Designing a minibinder against a YgiT-type zinc finger protein

The target is a YgiT-type zinc finger protein from an Anaerolineales bacterium: MKDERDICPTCGSEMTDKIIDYSDWNDGHLLVVRDVPVRECQAGGHRFFSARVARALERLFELDRQRKLEPIETMEVPVVKLELVA

The starting minibinder is: GEEEVEVDEDDVLYNIDPKMSFKEFAEKIAKRYGVNIKDFKPRRVRLKSKEGSEDIDVYEAKIGNFWVLALFDVRLKSLDFPAVFDYREKKLN

Modelled complex:
């Protein structure tokens, strides 16, 4: 119980640290954040942010809404419409 | 008992994948720790960390005599994920 920090709270398997890209819509555009630490369980595919990471991400999303972020790069993203065929 | 709960922010885990509602998350946590979902009782606590303190609504379940498991549906403006942490290292006097 006392060393449960390494154990997935949903499935009980061991968690490892990973680095990911996190992206989400923010104020009508896509924001991509690189180098985000996550905790990931190997058996169940569960991923978690710590509160420290979550608050850092929230700050970045807020700065982006204020147009105060300096991006390290930009991406071209194709935008298409779904066409349904009768 | 005080309403204050001290946390290490690295021990508070926000579930990001697979996406779950707060209810789904709570059910998995209850199963994992061997409690009933109905054992979670609502409580307002003051969460204290190195970054400061904030008042938050949680759902707490006791595990034995020395452990409390807390869940909350956190309202981070951009990140609407359920979270879990515990007081397993908290000592009762």
């Amino acid at each position: 119980m006392k060393d449960e920090r390494d154990i997935c709270p949903t499935c009980g398997s061991e968690m490892t640290d990973k680095i990911i890209d996190y992206s989400d819509w923010n104020d009508g555009h896509l924001l991509v954040v690189r180098d985000v630490p996550v905790r990931e369980c190997q058996a169940g595919g569960h991923r978690f942010f710590s509160a420290r990471v979550a608050r850092a991400l929230e700050r970045l999303f807020e700065l982006d809404r204020q147009r105060k972020l300096e991006p390290i790069e930009t991406m071209e993203v194709p935008v298409v419409k779904l066409e349904l065929v009768a | 008992g005080e309403e204050e709960v001290e946390v290490d922010e690295d021990d508070v885990l926000y579930n990001i994948d697979p996406k779950m509602s707060f209810k789904e998350f709570a059910e998995k946590i209850a199963k994992r720790y061997g409690v009933n979902i109905k054992d979670f009782k609502p409580r307002r606590v003051r969460l204290k960390s190195k970054e400061g303190s904030e008042d938050i609504d949680v759902y707490e379940a006791k595990i034995g005599n020395f452990w409390v498991l807390a869940l909350f549906d956190v309202r981070l403006k951009s990140l609407d994920f359920p979270a879990v942490f515990d007081y397993r290292e908290k000592k009762l006097n």

All structures, and all judgments of how a mutation affects binding, are computed rather than measured.

The first step makes N15M in the binder's second strand, where Asn15 rests against target Phe48. The mutant is predicted to bind more weakly, so the starting design remains the incumbent. Methionine keeps that contact and reaches target His46, but binder Asp17 loses its backbone hydrogen bond to target Arg47, and binder Phe25 leaves target Phe48. The longer side chain may be unsettling its neighbours.

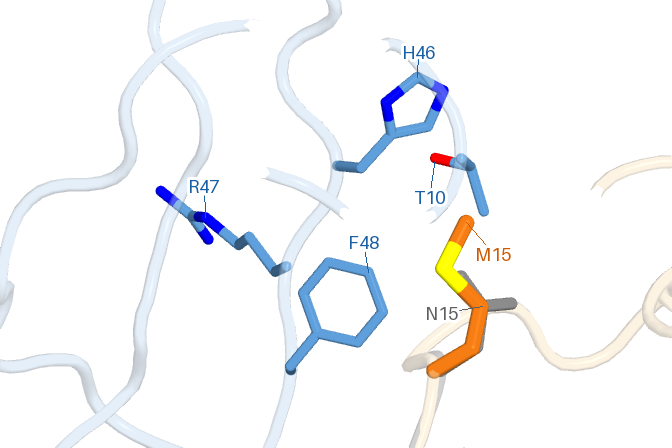
N15M beside target Thr10, His46, Arg47 and Phe48, with the old side chain gray, the new one orange and target residues blue. The close-ups each come from a single predicted structure, whose polar contacts are dashed; the text follows the consensus of the predictions, so the two can differ.

The next step combines Y14I and L79K. Binder Tyr14 pairs its backbone with target Phe49 and touches target Phe49, Ser50, Ala51 and Ala54, while binder Leu79 meets target Tyr22 and Leu57. The pair is expected to enhance affinity, and both mutations enter the incumbent. Ile14 retains only the backbone bond and packing with Phe49, and Lys79 has no lasting contact. However, binder Leu76 gains target Leu57 and Phe61, and binder Leu13 gains target Met15. This hydrophobic repacking may explain the gain, though neither mutation can be credited alone.

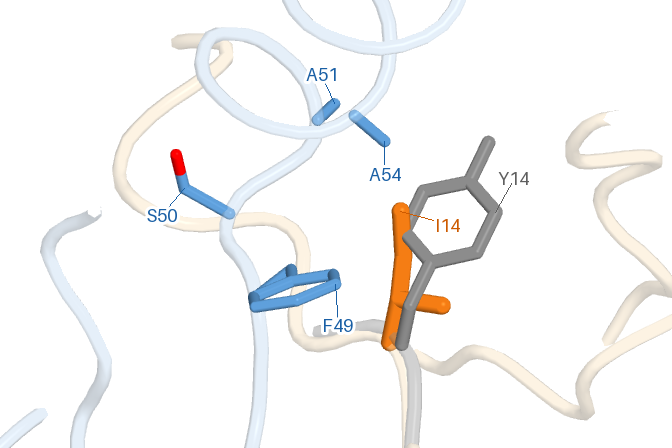
Y14I with target Phe49, Ser50, Ala51 and Ala54.

D10E and I14V alter binder Asp10, a loop residue salt-bridged to target Arg52, and the isoleucine lying against target Phe49. Together they are predicted to weaken binding and are dropped. Glu10 preserves the bridge, and Val14 adds target Ala51 and Ala54, so the local contacts offer little explanation. The cost may lie further away, where binder Leu76 loses target Phe61.

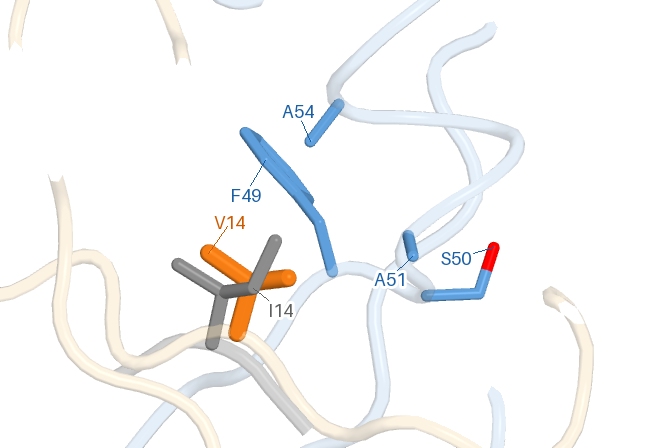
I14V with target Phe49, Ser50, Ala51 and Ala54.

In D10R with E51D, both original binder residues sit in loops and form salt bridges with target Arg52. This design is predicted to bind far more weakly than the incumbent. Both bridges vanish: Arg10 brings a positive charge near target Arg5, and the shorter Asp51 makes no stable contact. These target arginines probably need acidic partners within reach.

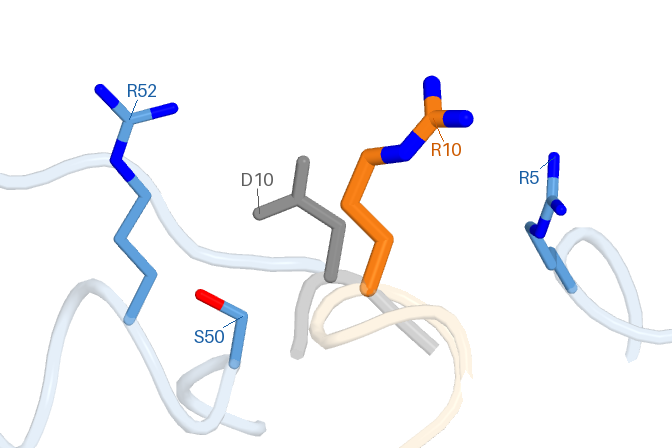
D10R with target Arg5, Ser50 and Arg52.

V84W replaces a valine in the binder's sixth strand that leans on target Pro9. It is expected to reduce affinity sharply and is discarded. The tryptophan lies against target Glu4 and Arg5 instead, and binder Leu13 loses target Pro9 and Met15. The indole seems too bulky for the close packing around the proline.

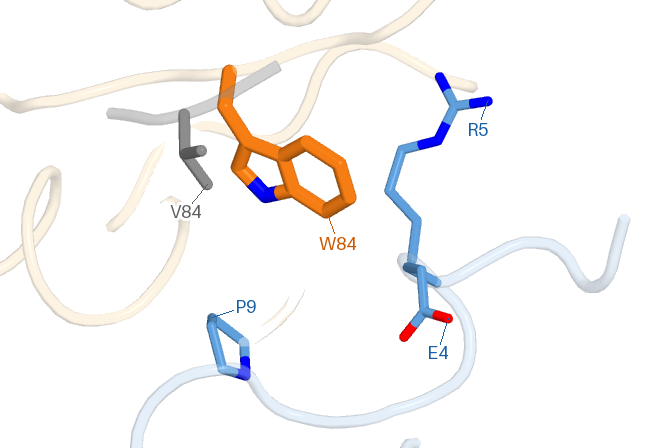
V84W with target Glu4, Arg5 and Pro9.

I14M returns to binder Ile14, which holds target Phe49 through both a backbone bond and packing. Binding is predicted to weaken, so isoleucine stays. Methionine keeps both interactions and adds target Ala54, leaving the result unexplained by contacts. One possibility is that a flexible side chain supports the strand less well.

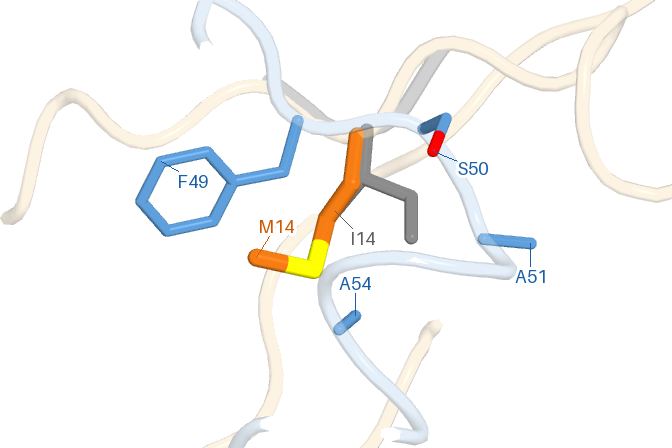
I14M with target Phe49, Ser50, Ala51 and Ala54.

E9P and D17N both fall in binder loops. Glu9 has a backbone bond to target Ala51, touches target Arg52 and forms a salt bridge with target Arg55; Asp17 only grazes target Arg47. The combination is expected to reduce affinity and is set aside. Pro9 retains the backbone bond but cannot make the bridge, while Asn17 meets target His46 and hydrogen-bonds to the Arg47 backbone. The lost charge pair, or proline's rigidity, may outweigh those additions.

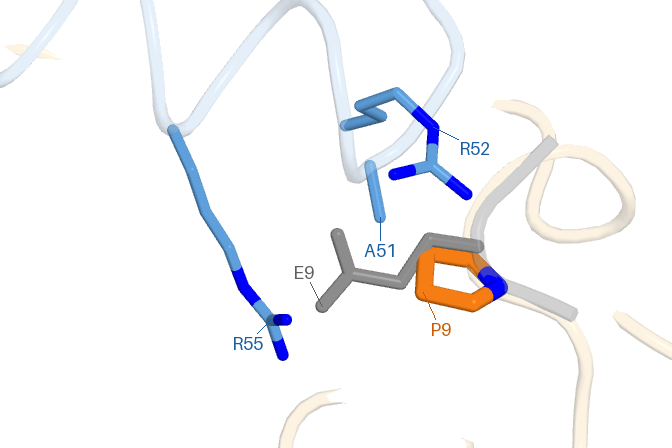
E9P with target Ala51, Arg52 and Arg55.

K77G removes a side chain from a binder loop. On the target, Lys77 forms a salt bridge with Asp24, touches Asn26 and Phe61, hydrogen-bonds to the Trp25 backbone, and uses its own backbone to bond with Glu58. The mutant is predicted to bind more tightly and becomes the incumbent. Gly77 keeps only the Glu58 bond. Elsewhere, binder Asp8 gains salt bridges to target Arg5 and Arg52, and binder Asp11 gains a backbone bond to target Met1. Glycine's freedom may relieve loop strain and let the binder settle differently.

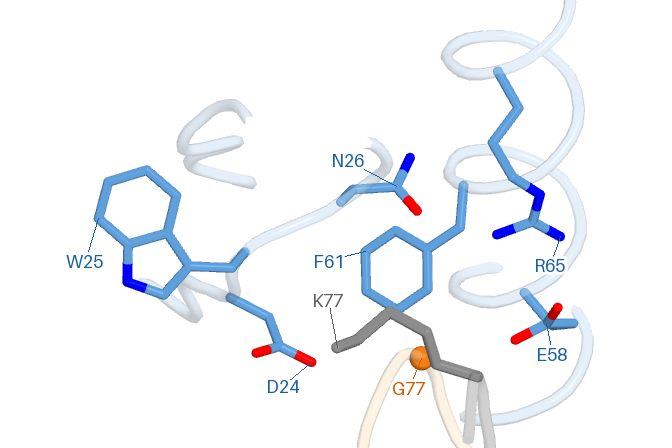
K77G with target Asp24, Trp25, Asn26, Glu58, Phe61 and Arg65.

F25I moves to the binder's first helix, where Phe25 contacts target Thr10 and Phe48. The mutation is predicted to weaken binding and is not kept. Ile25 holds neither partner, suggesting that hydrophobicity alone is insufficient and that the aromatic ring supplies the necessary reach.

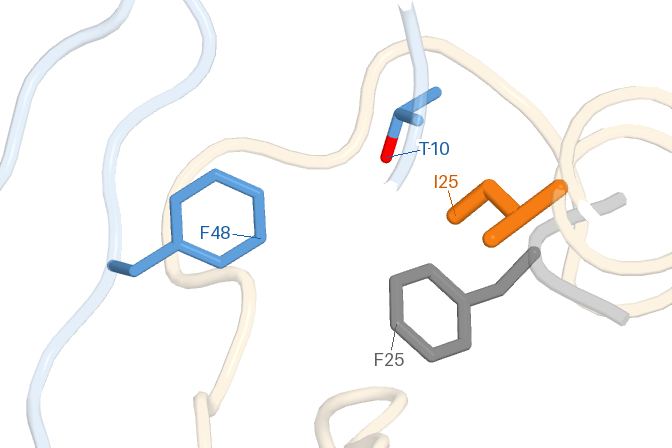
F25I with target Thr10 and Phe48.

N15W and I16D change adjacent binder residues. Asn15 touches target Phe48, while Ile16 lies against target Arg47 and Phe49 and pairs its backbone with Arg47. The result is predicted to bind much more weakly, and the incumbent stands. Trp15 adds target Thr10 and His46, and Asp16 keeps the isoleucine's partners. Placing a carboxylate against an aromatic ring probably carries a desolvation cost, though crowding by tryptophan could also contribute.

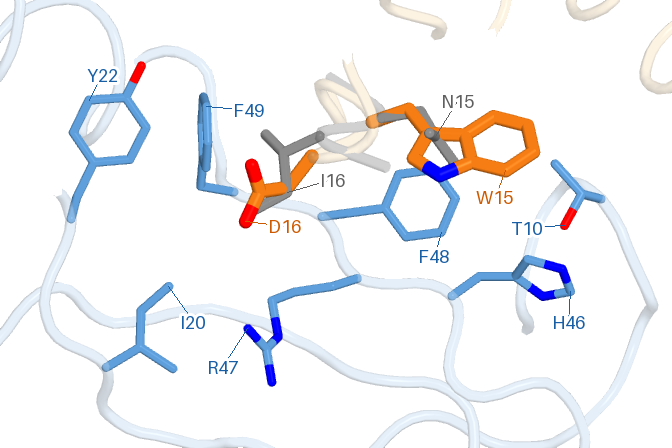
N15W and I16D with target residues including Thr10, His46, Arg47, Phe48 and Phe49.

D86T concerns an aspartate in the binder's sixth strand that touches target Met1 and hydrogen-bonds to the backbone of target Lys2. Predicted affinity is essentially unchanged, so the incumbent is retained. Thr86 has no persistent contact, binder Asp11 releases Met1, and binder Arg32 loses its salt bridge to target Glu4. These N-terminal contacts may matter little, although a new bond from binder Asp17 to target Arg47 could compensate.

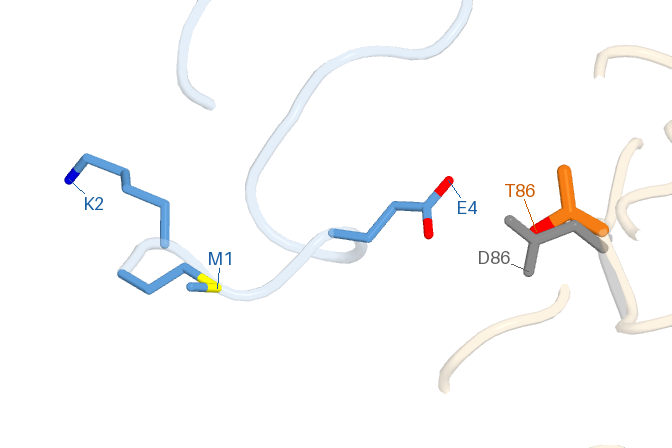
D86T with target Met1, Lys2 and Glu4.

R32P alters the binder's first helix, where Arg32 pairs with target Glu4 and lies along target Pro9 and Gly12. It is expected to reduce affinity greatly and is rejected. Pro32 makes no lasting contact, the binder shifts on the target, and binder Asp8 loses its salt bridges. Proline lacks the amide hydrogen used in helical bonding, so distortion probably compounds the loss of the side chain.

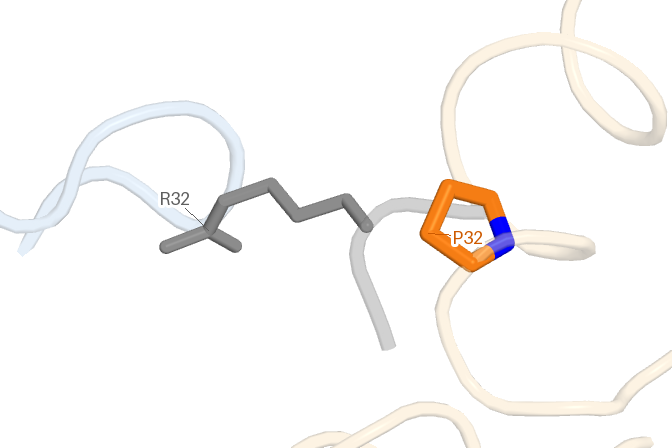
R32P with the old binder laid onto the new pose and no target residue close enough to draw.

E54A and W67E replace binder strand residues that only brush target Arg55 and Asp3, respectively. The design is predicted to bind about as well as the incumbent, which stays. Neither replacement engages the target, consistent with both positions being peripheral.

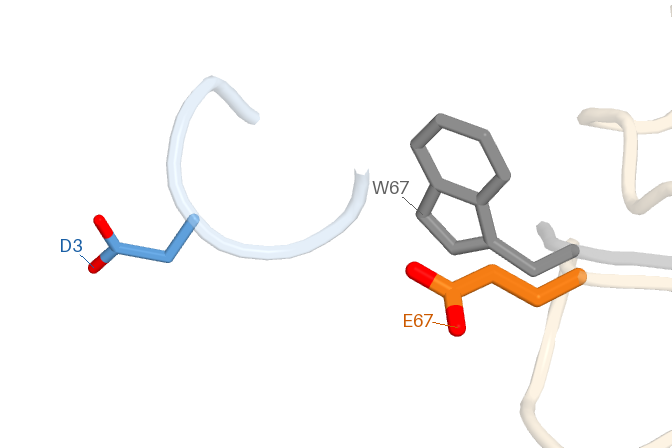
W67E with target Asp3.

N15A and I29V shorten binder Asn15, beside target Phe48, and binder Ile29, which meets target Pro9 and Thr10 from the helix. Affinity is expected to hold roughly level, and neither is adopted. Ala15 still touches Phe48, whereas Val29 only skims its partners. In this combination, the asparagine's amide and some helix packing appear dispensable.

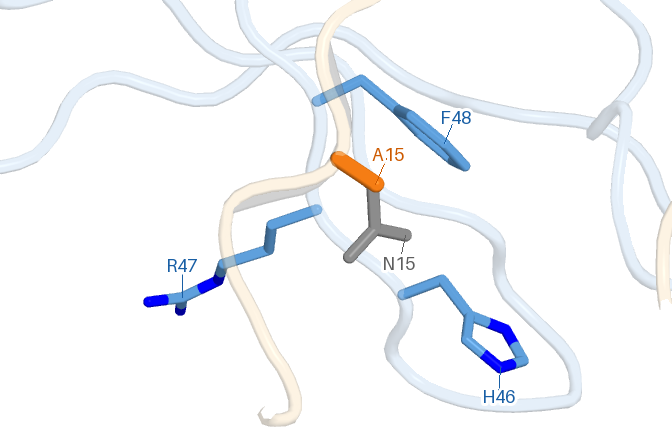
N15A with target His46, Arg47 and Phe48.

E9R and D86S revisit binder Glu9, salt-bridged to target Arg55, and binder Asp86, which contacts target Met1 and Lys2. They are predicted to weaken binding and are dropped. Arg9 keeps the backbone bond to target Ala51 but puts a like charge beside Arg55, and Ser86 disengages. Since threonine was tolerated at position 86, the charge reversal is the likelier cause.

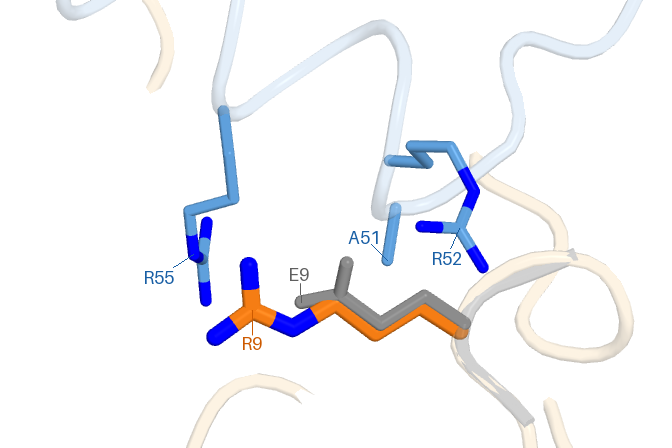
E9R with target Ala51, Arg52 and Arg55.

I14Y and N15P act on the binder's second strand, where Ile14 pairs with target Phe49 and Asn15 touches target Phe48. This mutant is predicted to bind far more weakly and is discarded. Tyr14 recovers its original contacts, backbone bond included, and Pro15 still meets Phe48, so the local contacts reveal little. Proline may strain the strand, but its effect cannot be separated from the return of tyrosine.

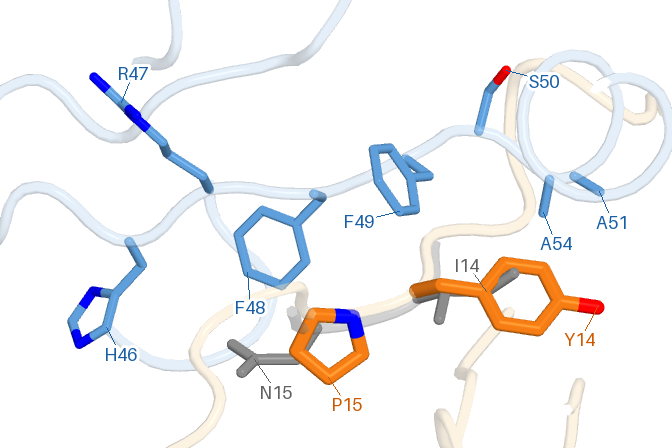
I14Y and N15P with target His46 through Ala51, and Ala54.

Y33F and L69R change two binder residues that touch target Met1: Tyr33 in the helix, which also hydrogen-bonds to target Glu4, and Leu69 in the fifth strand. The pair is expected to reduce affinity markedly, leaving the incumbent in place. Phe33, lacking the hydroxyl, only grazes target Pro9, and Arg69 finds no stable target partner. The missing hydrogen bond, a charge in a formerly hydrophobic spot, or both could be responsible.

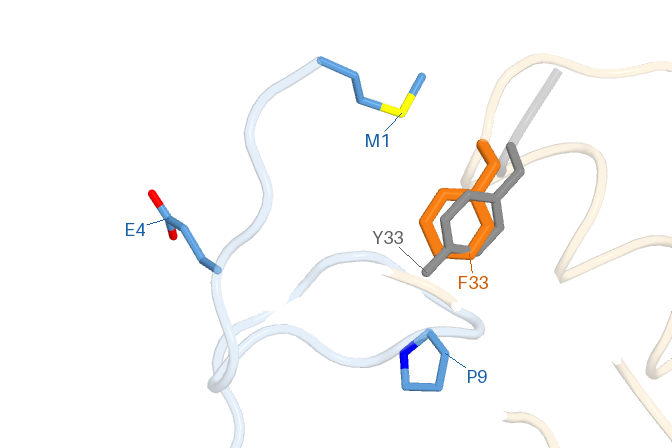
Y33F with target Met1, Glu4 and Pro9.

N15T puts threonine where binder Asn15 rests on target Phe48. Binding is predicted to weaken, so asparagine stays. Thr15 preserves that contact, while binder Asp8 loses its bridge to target Arg52 and binder Asp11 trades target Met1 for packing against target Arg5. As with methionine here, the cost may be indirect.

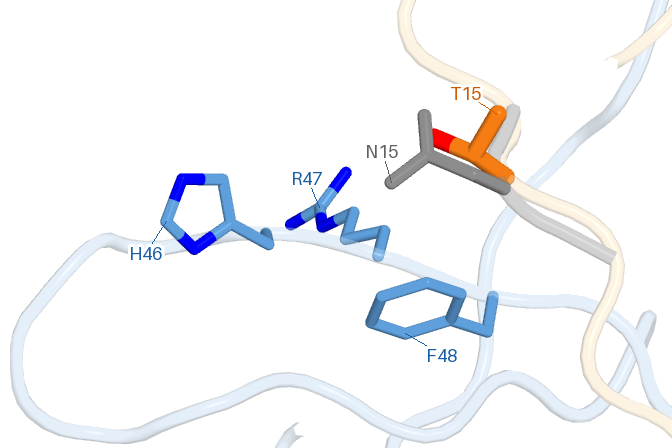
N15T with target His46, Arg47 and Phe48.

The best design overall carries Y14I, L79K and K77G and is predicted to bind far more tightly than the start, with a confidently modelled interface. Its sequence is: GEEEVEVDEDDVLINIDPKMSFKEFAEKIAKRYGVNIKDFKPRRVRLKSKEGSEDIDVYEAKIGNFWVLALFDVRLGSKDFPAVFDYREKKLN

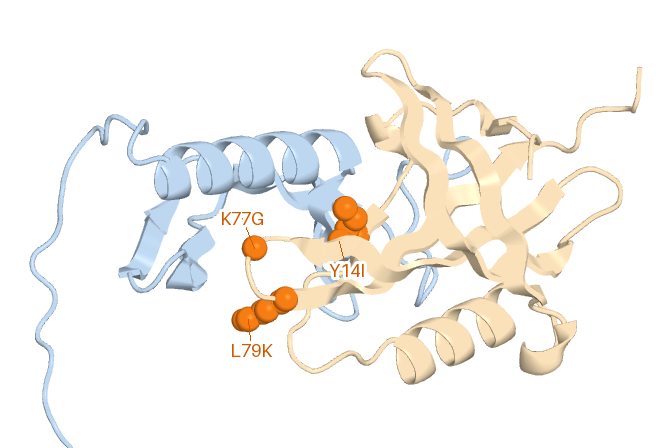
The final complex, with the target pale blue, the binder pale orange and side chains that differ from the start as orange spheres.

The predictions favor a binder whose Val12, Ile14 and Ile16 pair their backbones with target Ala51, Phe49 and Arg47. Isoleucine is the best-supported choice at binder position 14, and position 16 seems best left hydrophobic. Position 15 suits asparagine and appears to tolerate alanine, while methionine and threonine fare worse.

Around that strand, the models favor nonpolar packing on target Pro9, Thr10 and Phe48, supplied by binder Leu13, an aromatic Phe25, Ile29 and a compact Val84. Binder Arg32, Tyr33 and Leu69 are worth retaining nearby. Acidic side chains at binder positions 8 to 11 and 51 complement target Arg5, Arg52 and Arg55. Against the target helix, the preferred arrangement is binder Leu76 covering target Ala54, Leu57 and Phe61, followed by glycine at 77. Binder positions 54, 67 and 86 look permissive.

The predictions argue against positive charge in the binder's acidic loop, bulk at position 84, and proline in its contacting helix or paired strand. They also caution against choosing a side chain simply because it touches more of the target, since each retained mutation gives up direct contacts while others form elsewhere.